The target was a HIT family hydrolase from Lysinibacillus.

Target sequence: MEECFICNKHAGNIQASGVMIYEDEYVYVGHIDSDGAPNYLGHIMIDLKRHAPTLGDMTIEEAQAFGVIMARVSKAIMECEKAEHIYALVSGNSVPHLHMHLVPRYPNTPKQYWGPNDVYDWEDAPMGDNSEVVKVCTRIRSYLENNADE

Starting minibinder sequence: MAIELTEKQEELFERLVKRAKNLDLSLSEIERRAKKISDDGKMDMEDFFEVAEELGYELEVDEDGYITEARKVR

A model of the two together, with the target as the first chain:
Amino acid sequence: MEECFICNKHAGNIQASGVMIYEDEYVYVGHIDSDGAPNYLGHIMIDLKRHAPTLGDMTIEEAQAFGVIMARVSKAIMECEKAEHIYALVSGNSVPHLHMHLVPRYPNTPKQYWGPNDVYDWEDAPMGDNSEVVKVCTRIRSYLENNADE
Amino acid sequence: MAIELTEKQEELFERLVKRAKNLDLSLSEIERRAKKISDDGKMDMEDFFEVAEELGYELEVDEDGYITEARKVR
């Protein structure tokens, strides 16, 4: 078995939740897994489909696709879910396969919880189960489809 | 150690377990946040792993101290 969770997800070796938002030849976009527990609503991941470890390993075509969808999805989250800010994070300490987190900050989030990790510490953070995640993803997917030329 | 968490503390704890893997938190970052969850602020990393196990999680840690896997098995 490949040890890369992200490669296994895109190869179909691991059943991920059915919360896909966008997919093309180069990238896959979906909500972070809500398997069995509530997740922070609107926490979205962009995966490069090819196994490349970090940002600098993208081809020019991959970088163009990645950058475009990053901007489009960020706008969609702000418009659909009324986020006031989007944190973007590429870390990859544990999974050396390029993926980016897009983490929304919602209005009235206390400043002590500002940050891509810190928003989860807010007791009143908007957490949701899989049905709520599906609703979030459906709105964002529809927005992207309706604004495909952006 | 029998750390008793309220329902809300347990929810915050489980959010931390998932973030530890998904957002590549270091063990020191995990410990700092775990201390904020417990009533007396004393949950260290050993306590964190014990509570995670009690809640049914299997955790794997790499040689650099990052949690690479967090599966709920019970």

All structures and outcomes here were computed predictions, and none was confirmed by experiment.

The first candidate carried R33G in the binder's second helix, where the arginine had rested against target N117 and formed salt bridges with D118 and D121. Predicted affinity was about the same, and the starting design remained the running best. Glycine made no lasting contact, but binder K36 now paired with target D118 and binder K8 with target E123, which may have offset the loss.

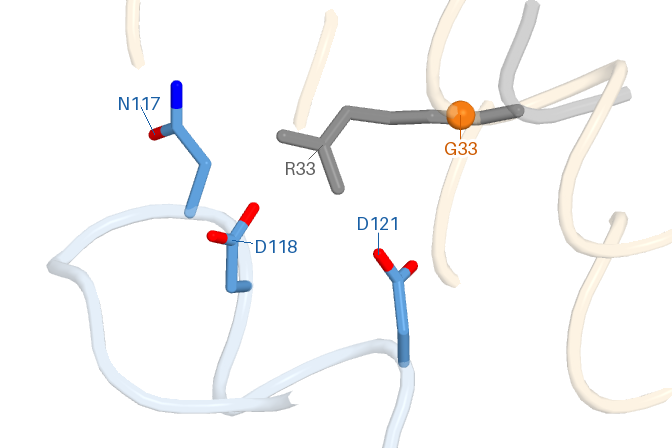
R33G beside target N117, D118 and D121, with the old side chain in gray, the new one in orange and target residues in blue. Here and below, any dashes link polar atoms that lie close in one sampled model; the text counts only contacts that most of the models share.

L23F replaced a first-helix leucine that lay against target H43, H101 and N117. The model judged this candidate less likely to bind. It could not place the binder reliably, so there were no new contacts to explain the drop.

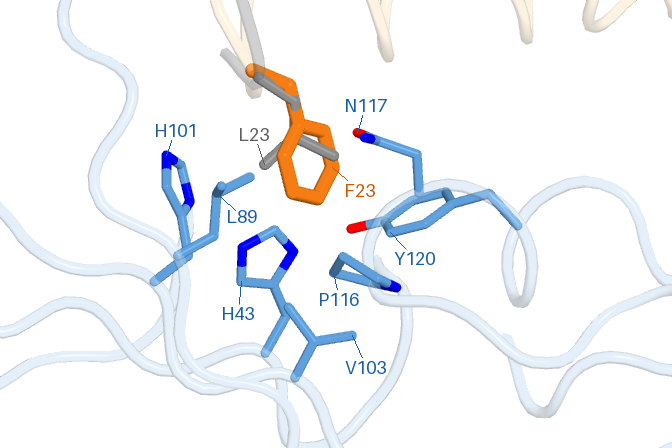
L23F among target H43, L89, H101, P116 and N117.

E11Y changed a first-helix glutamate that had no consistent contact with the target. Predicted affinity was lower. The binding arrangement became uncertain, and the reason was not apparent.

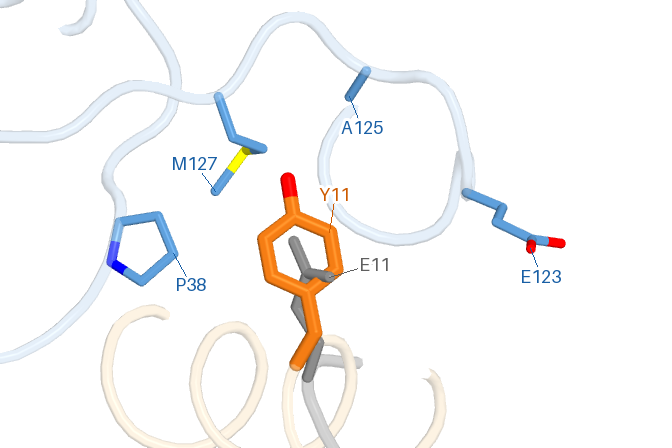
E11Y with target P38, E123, A125 and M127.

K21H altered a first-helix lysine that only grazed target S94. Predicted affinity hardly moved, and the lysine was kept. Histidine grazed the same serine, suggesting that neither side chain contributed much.

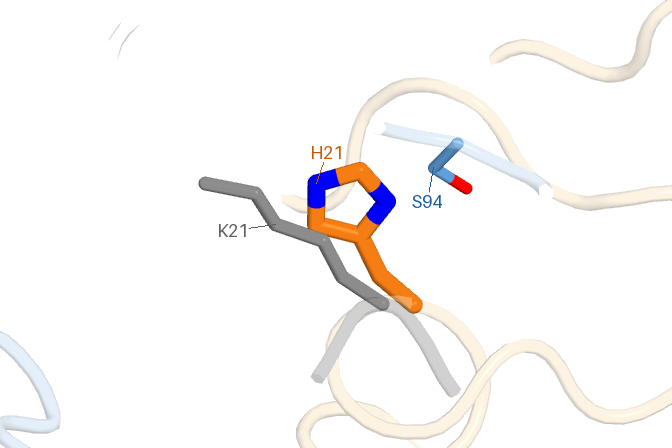
K21H beside target S94.

E11A/L12V/K18L/I67L changed the fringe of the interface. Binder E11 had no regular partner, while L12 brushed target Y120, D121 and E123, K18 brushed target D35 and A37, and the loop residue I67 brushed target S94. By the model, this candidate was less likely to bind than the starting design. No dependable complex emerged, and no single replacement could be blamed.

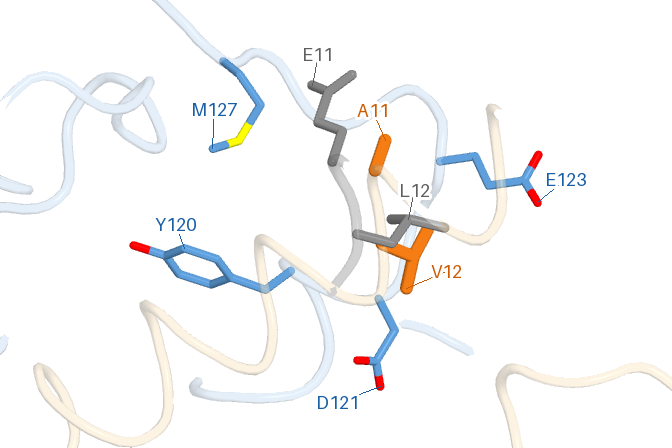
L12V and E11A with target Y120, D121, E123 and M127.

L12K put a positive charge in place of the first-helix leucine bordering target Y120, D121 and E123. Predicted affinity fell, leaving the starting design as the running best. The binder's placement was unresolved. The acidic neighbors might have seemed to suit lysine, but the leucine may have mattered more for supporting its helix.

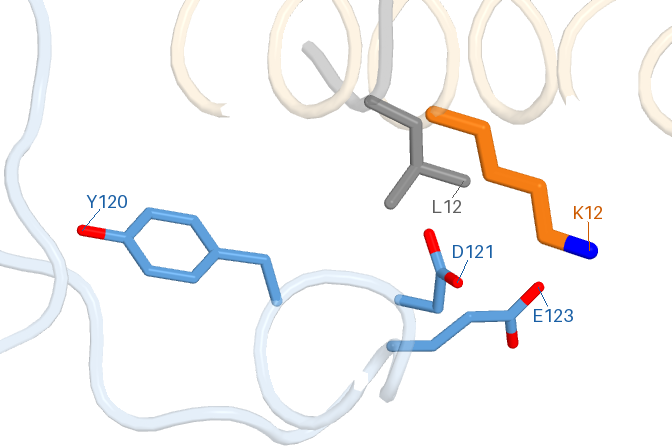
L12K with target Y120, D121 and E123.

L23Y exchanged the leucine lying against target H43, H101 and N117 for tyrosine. Predicted affinity was higher, and this candidate became the running best. Tyrosine kept those contacts, reached target L89, P116 and Y120, and hydrogen-bonded to the P116 backbone. Since phenylalanine had fared worse than leucine, the hydroxyl probably made the difference, anchoring the ring in a pocket that offered both nonpolar walls and a polar partner.

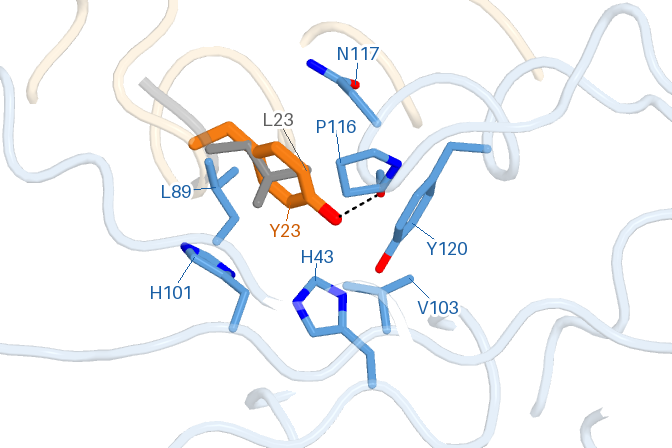
L23Y among target H43, L89, H101, P116, N117 and Y120.

N22M changed the adjacent first-helix asparagine, which touched target I32 and hydrogen-bonded through its own backbone to target H101. The model rated binding more likely, so N22M joined L23Y in the running best. Methionine preserved those interactions and also pressed against target H43 and H101. Its longer, flexible, nonpolar side chain probably fitted the space between the isoleucine and the histidine rings better than a short amide did.

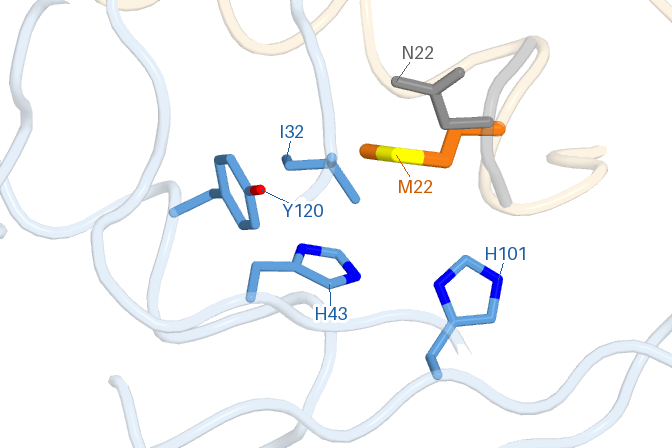
N22M among target I32, H43, H101 and Y120.

K18N shortened a first-helix lysine that by now hydrogen-bonded to the backbone of target S34. Predicted affinity was essentially unchanged, and the replacement was not carried forward. Asparagine only skimmed target S34 and A37, so the lost bond appeared to be worth little.

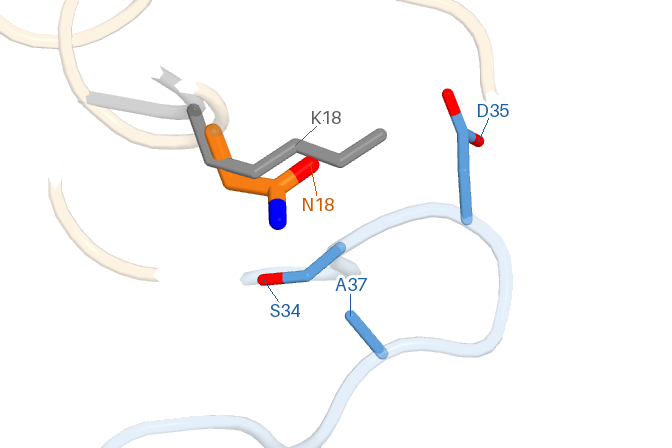
K18N near target S34, D35 and A37.

In L12K/Y23F/R33K/M43L, the old binder L12 had touched target D121, Y23 had filled the pocket and bonded to target P116, and R33 had engaged target N117, D118 and D121. Binder M43, in a loop, had no stable contact. Predicted affinity was far lower. Phenylalanine occupied the pocket without the hydrogen bond, K12 lost touch with the target, K33 kept the salt bridges, and L43 stayed uninvolved. The earlier single replacements made positions 12 and 23 plausible causes, though this candidate could not separate them.

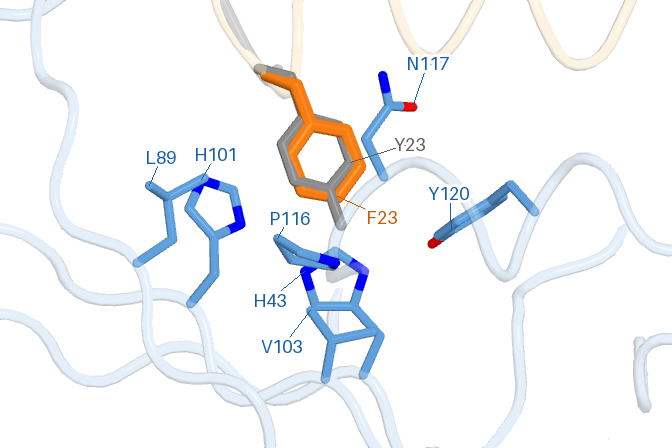
Y23F among target H43, L89, V103, P116, N117 and Y120.

R19W replaced a first-helix arginine that lay against target N117 and Y120, hydrogen-bonded to N117 and formed a salt bridge with D121. The candidate was far less likely to bind, by the model, and was dropped. No trustworthy arrangement was found. Tryptophan could not supply the charge, and its rigid rings may have been too wide for the space.

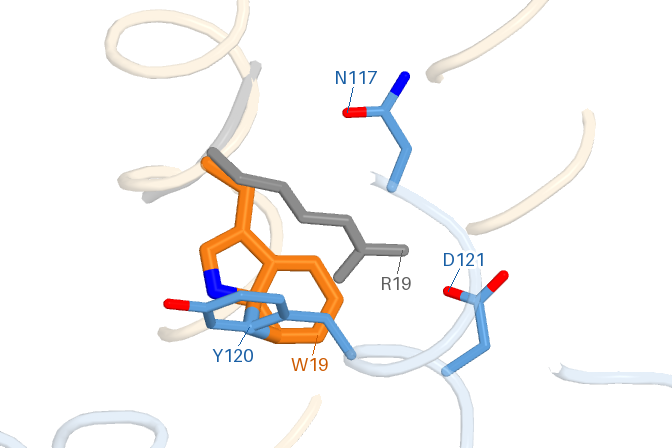
R19W with target N117, Y120 and D121.

K18Y/K21Y/D24N/R33N included the loop aspartate D24, which hydrogen-bonded to target S91 and S94 and to the backbone of G92, N93 and S94. Binder K18 had bonded to target S34, K21 had grazed target S94, and R33 had met target N117, D118 and D121. Predicted affinity dropped sharply. N24 kept bonds to target N93 and S94 but lost those to S91 and the G92 and S94 backbone. N33 bonded to target N117 without salt bridges, Y18 leaned on target S34, and Y21 had no regular partner. A weaker hold on the target loop was one possible cause, since a carboxylate accepts hydrogen bonds better than an amide, but D24N was not tested alone.

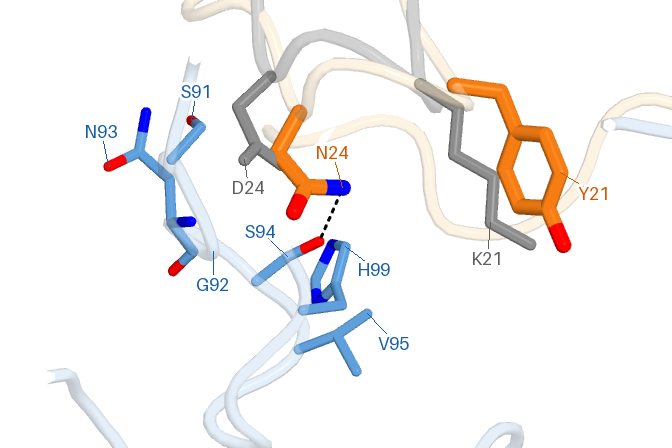
D24N and K21Y near target S91, G92, N93 and S94.

L25H changed a loop leucine that made only glancing contact with target N117. The model put binding as much less likely, and the running best stood. It produced no reliable complex, and so faint a contact did not explain the loss. The leucine may have helped shape the binder loop carrying D24.

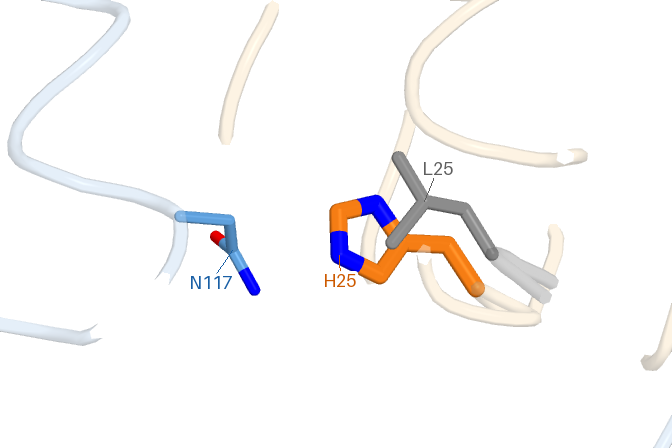
L25H beside target N117.

R33K, this time alone, replaced the arginine that touched target N117 and paired with D118 and D121. Predicted affinity rose, and the running best became N22M/L23Y/R33K. Lysine retained the salt bridges and no longer rested on N117. Its slimmer tip may have delivered the charge with less crowding. A mix of benefit and cost for arginine would also fit the neutral result with glycine.

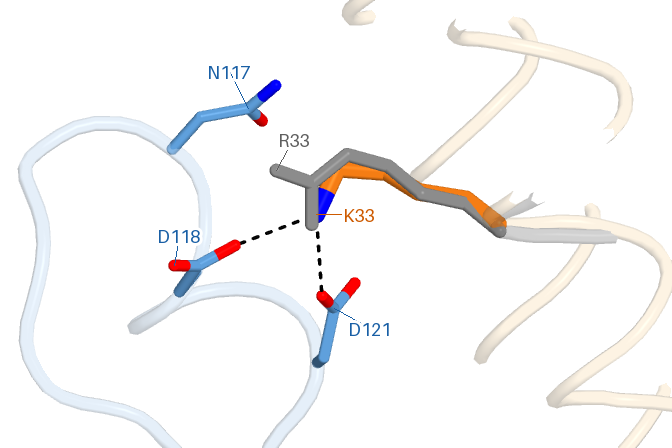
R33K beside target N117, D118 and D121.

Y66N replaced a loop tyrosine that just reached target N93. Predicted affinity stayed level, so the running best did not change. Asparagine made no persistent contact, suggesting that the ring had been dispensable.

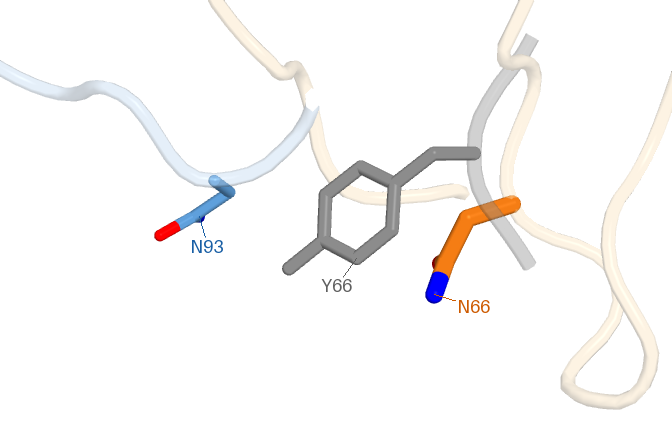
Y66N near target N93.

E11L changed the first-helix glutamate, which now lightly touched target M127. The candidate was about as likely to bind, by the model, and was not kept. Leucine only skimmed target E123, apparently burying too little surface to matter.

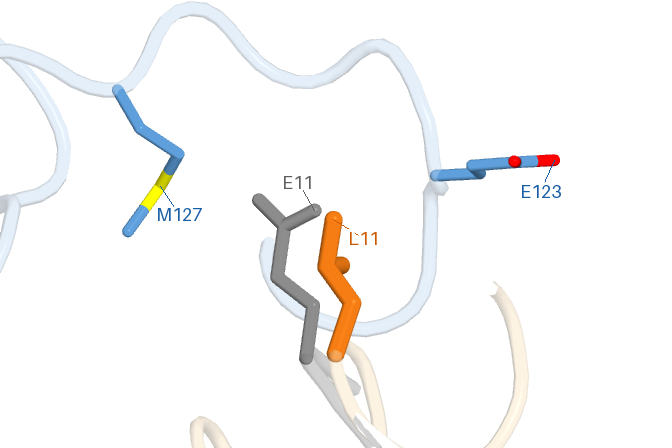
E11L near target E123 and M127.

E11L/L12T/R19T/D24R combined peripheral and central positions. Binder E11 had grazed target M127, L12 had touched target D121 and E123, R19 had held target N117, Y120 and D121, and D24 had bonded along the target loop from S91 to S94. Predicted affinity was much lower. R24 lay against that loop without hydrogen bonds, T19 lost the arginine's hydrogen bond and salt bridge, and binder Y23 lost part of its packing. T12 still touched target D121, and L11 brushed target E123. The missing polar interactions at positions 19 and 24 probably contributed, in unknown shares.

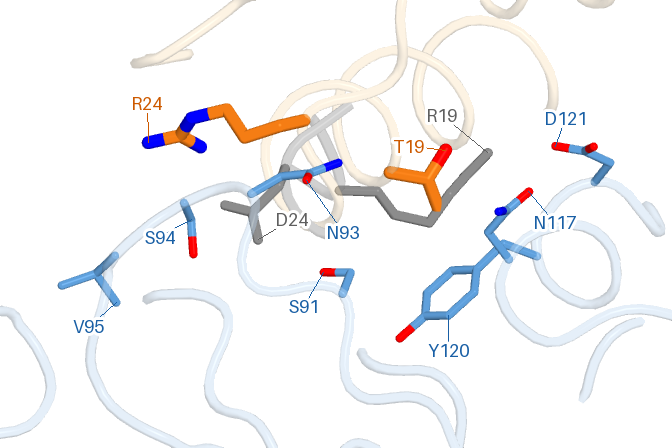
D24R and R19T with target S91, N93, S94, N117, Y120 and D121.

In K8R/K18R/V51K/Y66D, the old first-helix K8 had formed a salt bridge with target E123, and K18 had bonded to the backbone of target S34. Binder V51, in the third helix, had no regular contact, and Y66 had grazed target N93. Predicted affinity was higher, and all four replacements entered the running best. The arginines preserved the lysines' interactions and added packing, R8 against target E123 and R18 against target A37, while K51 and D66 had no lasting target partners. The broader arginine tips may have helped, but no replacement was isolated.

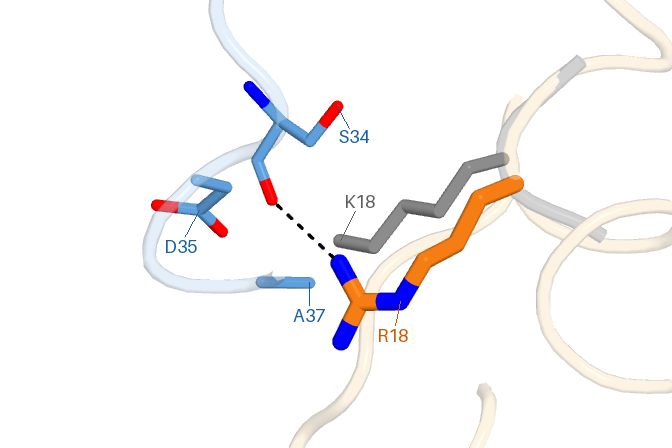
K18R near target S34, D35 and A37.

L12I/R15E/Y23F/L25S included the first-helix R15, which hydrogen-bonded to the backbone of target Y120, W122 and E123 and lay against M127. Binder L12 had touched target D121, Y23 had occupied the pocket at target P116, and L25 had brushed target N117. The model found this candidate far less likely to bind and could not settle on its placement. Glutamate could not donate arginine's hydrogen bonds and would face an acidic patch, while phenylalanine lacked the anchoring hydroxyl. Either might have contributed, as might the two leucine replacements.

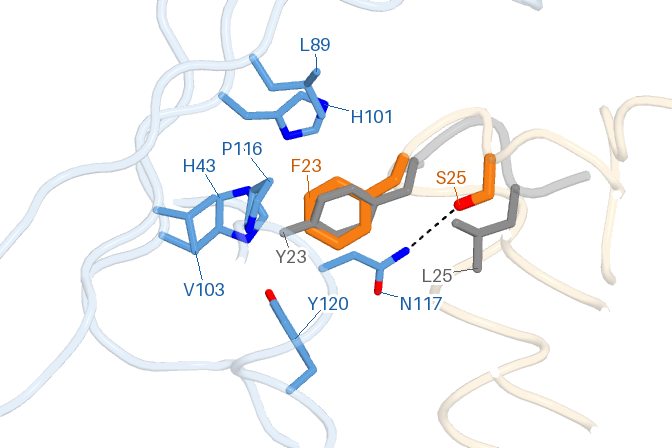
Y23F and L25S with target H43, L89, P116, N117 and Y120.

The best design overall carried K8R/K18R/N22M/L23Y/R33K/V51K/Y66D. Its predicted affinity was far higher than that of the starting design, and its interface was modelled with confidence.

Final sequence: MAIELTERQEELFERLVRRAKMYDLSLSEIERKAKKISDDGKMDMEDFFEKAEELGYELEVDEDGDITEARKVR

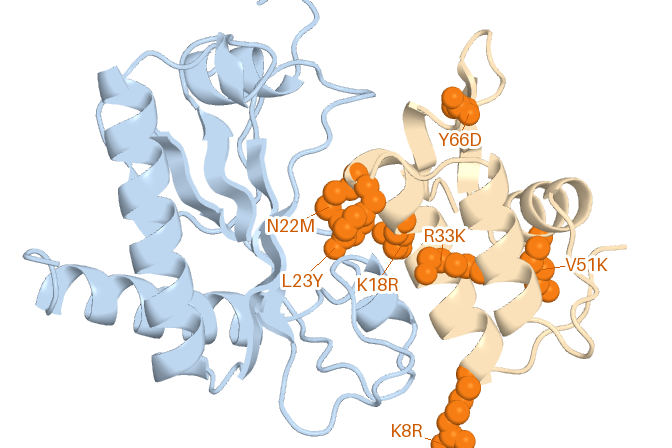
The whole final complex, with the target in pale blue, the binder in pale orange and side chains that differ from the start as orange spheres.

The predictions favored an interface centered on binder positions 22 to 24, where the first helix ran into a loop. Position 22 suited a flexible, nonpolar methionine against target I32, H43, M45 and H101. Position 23 suited tyrosine, with its ring in the pocket and its hydroxyl on the backbone of target P116. Position 24 appeared to need aspartate's short carboxylate to grip the target loop from S91 to S94, although it was only replaced in combinations.

Beside this center, the predictions favored positive side chains facing the target's acidic stretch from D118 to E123. These were arginine at binder position 19, lysine at 33 and, on less direct evidence, arginine at 15. Arginines at 8 and 18 fitted the edges, but their benefit was seen only as part of a group. Positions 18, 21 and 66 each tolerated a single replacement with little predicted effect.

By the model, the replacements to avoid in the binder were phenylalanine at 23, tryptophan at 19, tyrosine at 11 and probably charge reversals at 15 or 24. The predictions also favored keeping the leucines at 12 and 25, where polar replacements were costly even though the original side chains touched the target only lightly.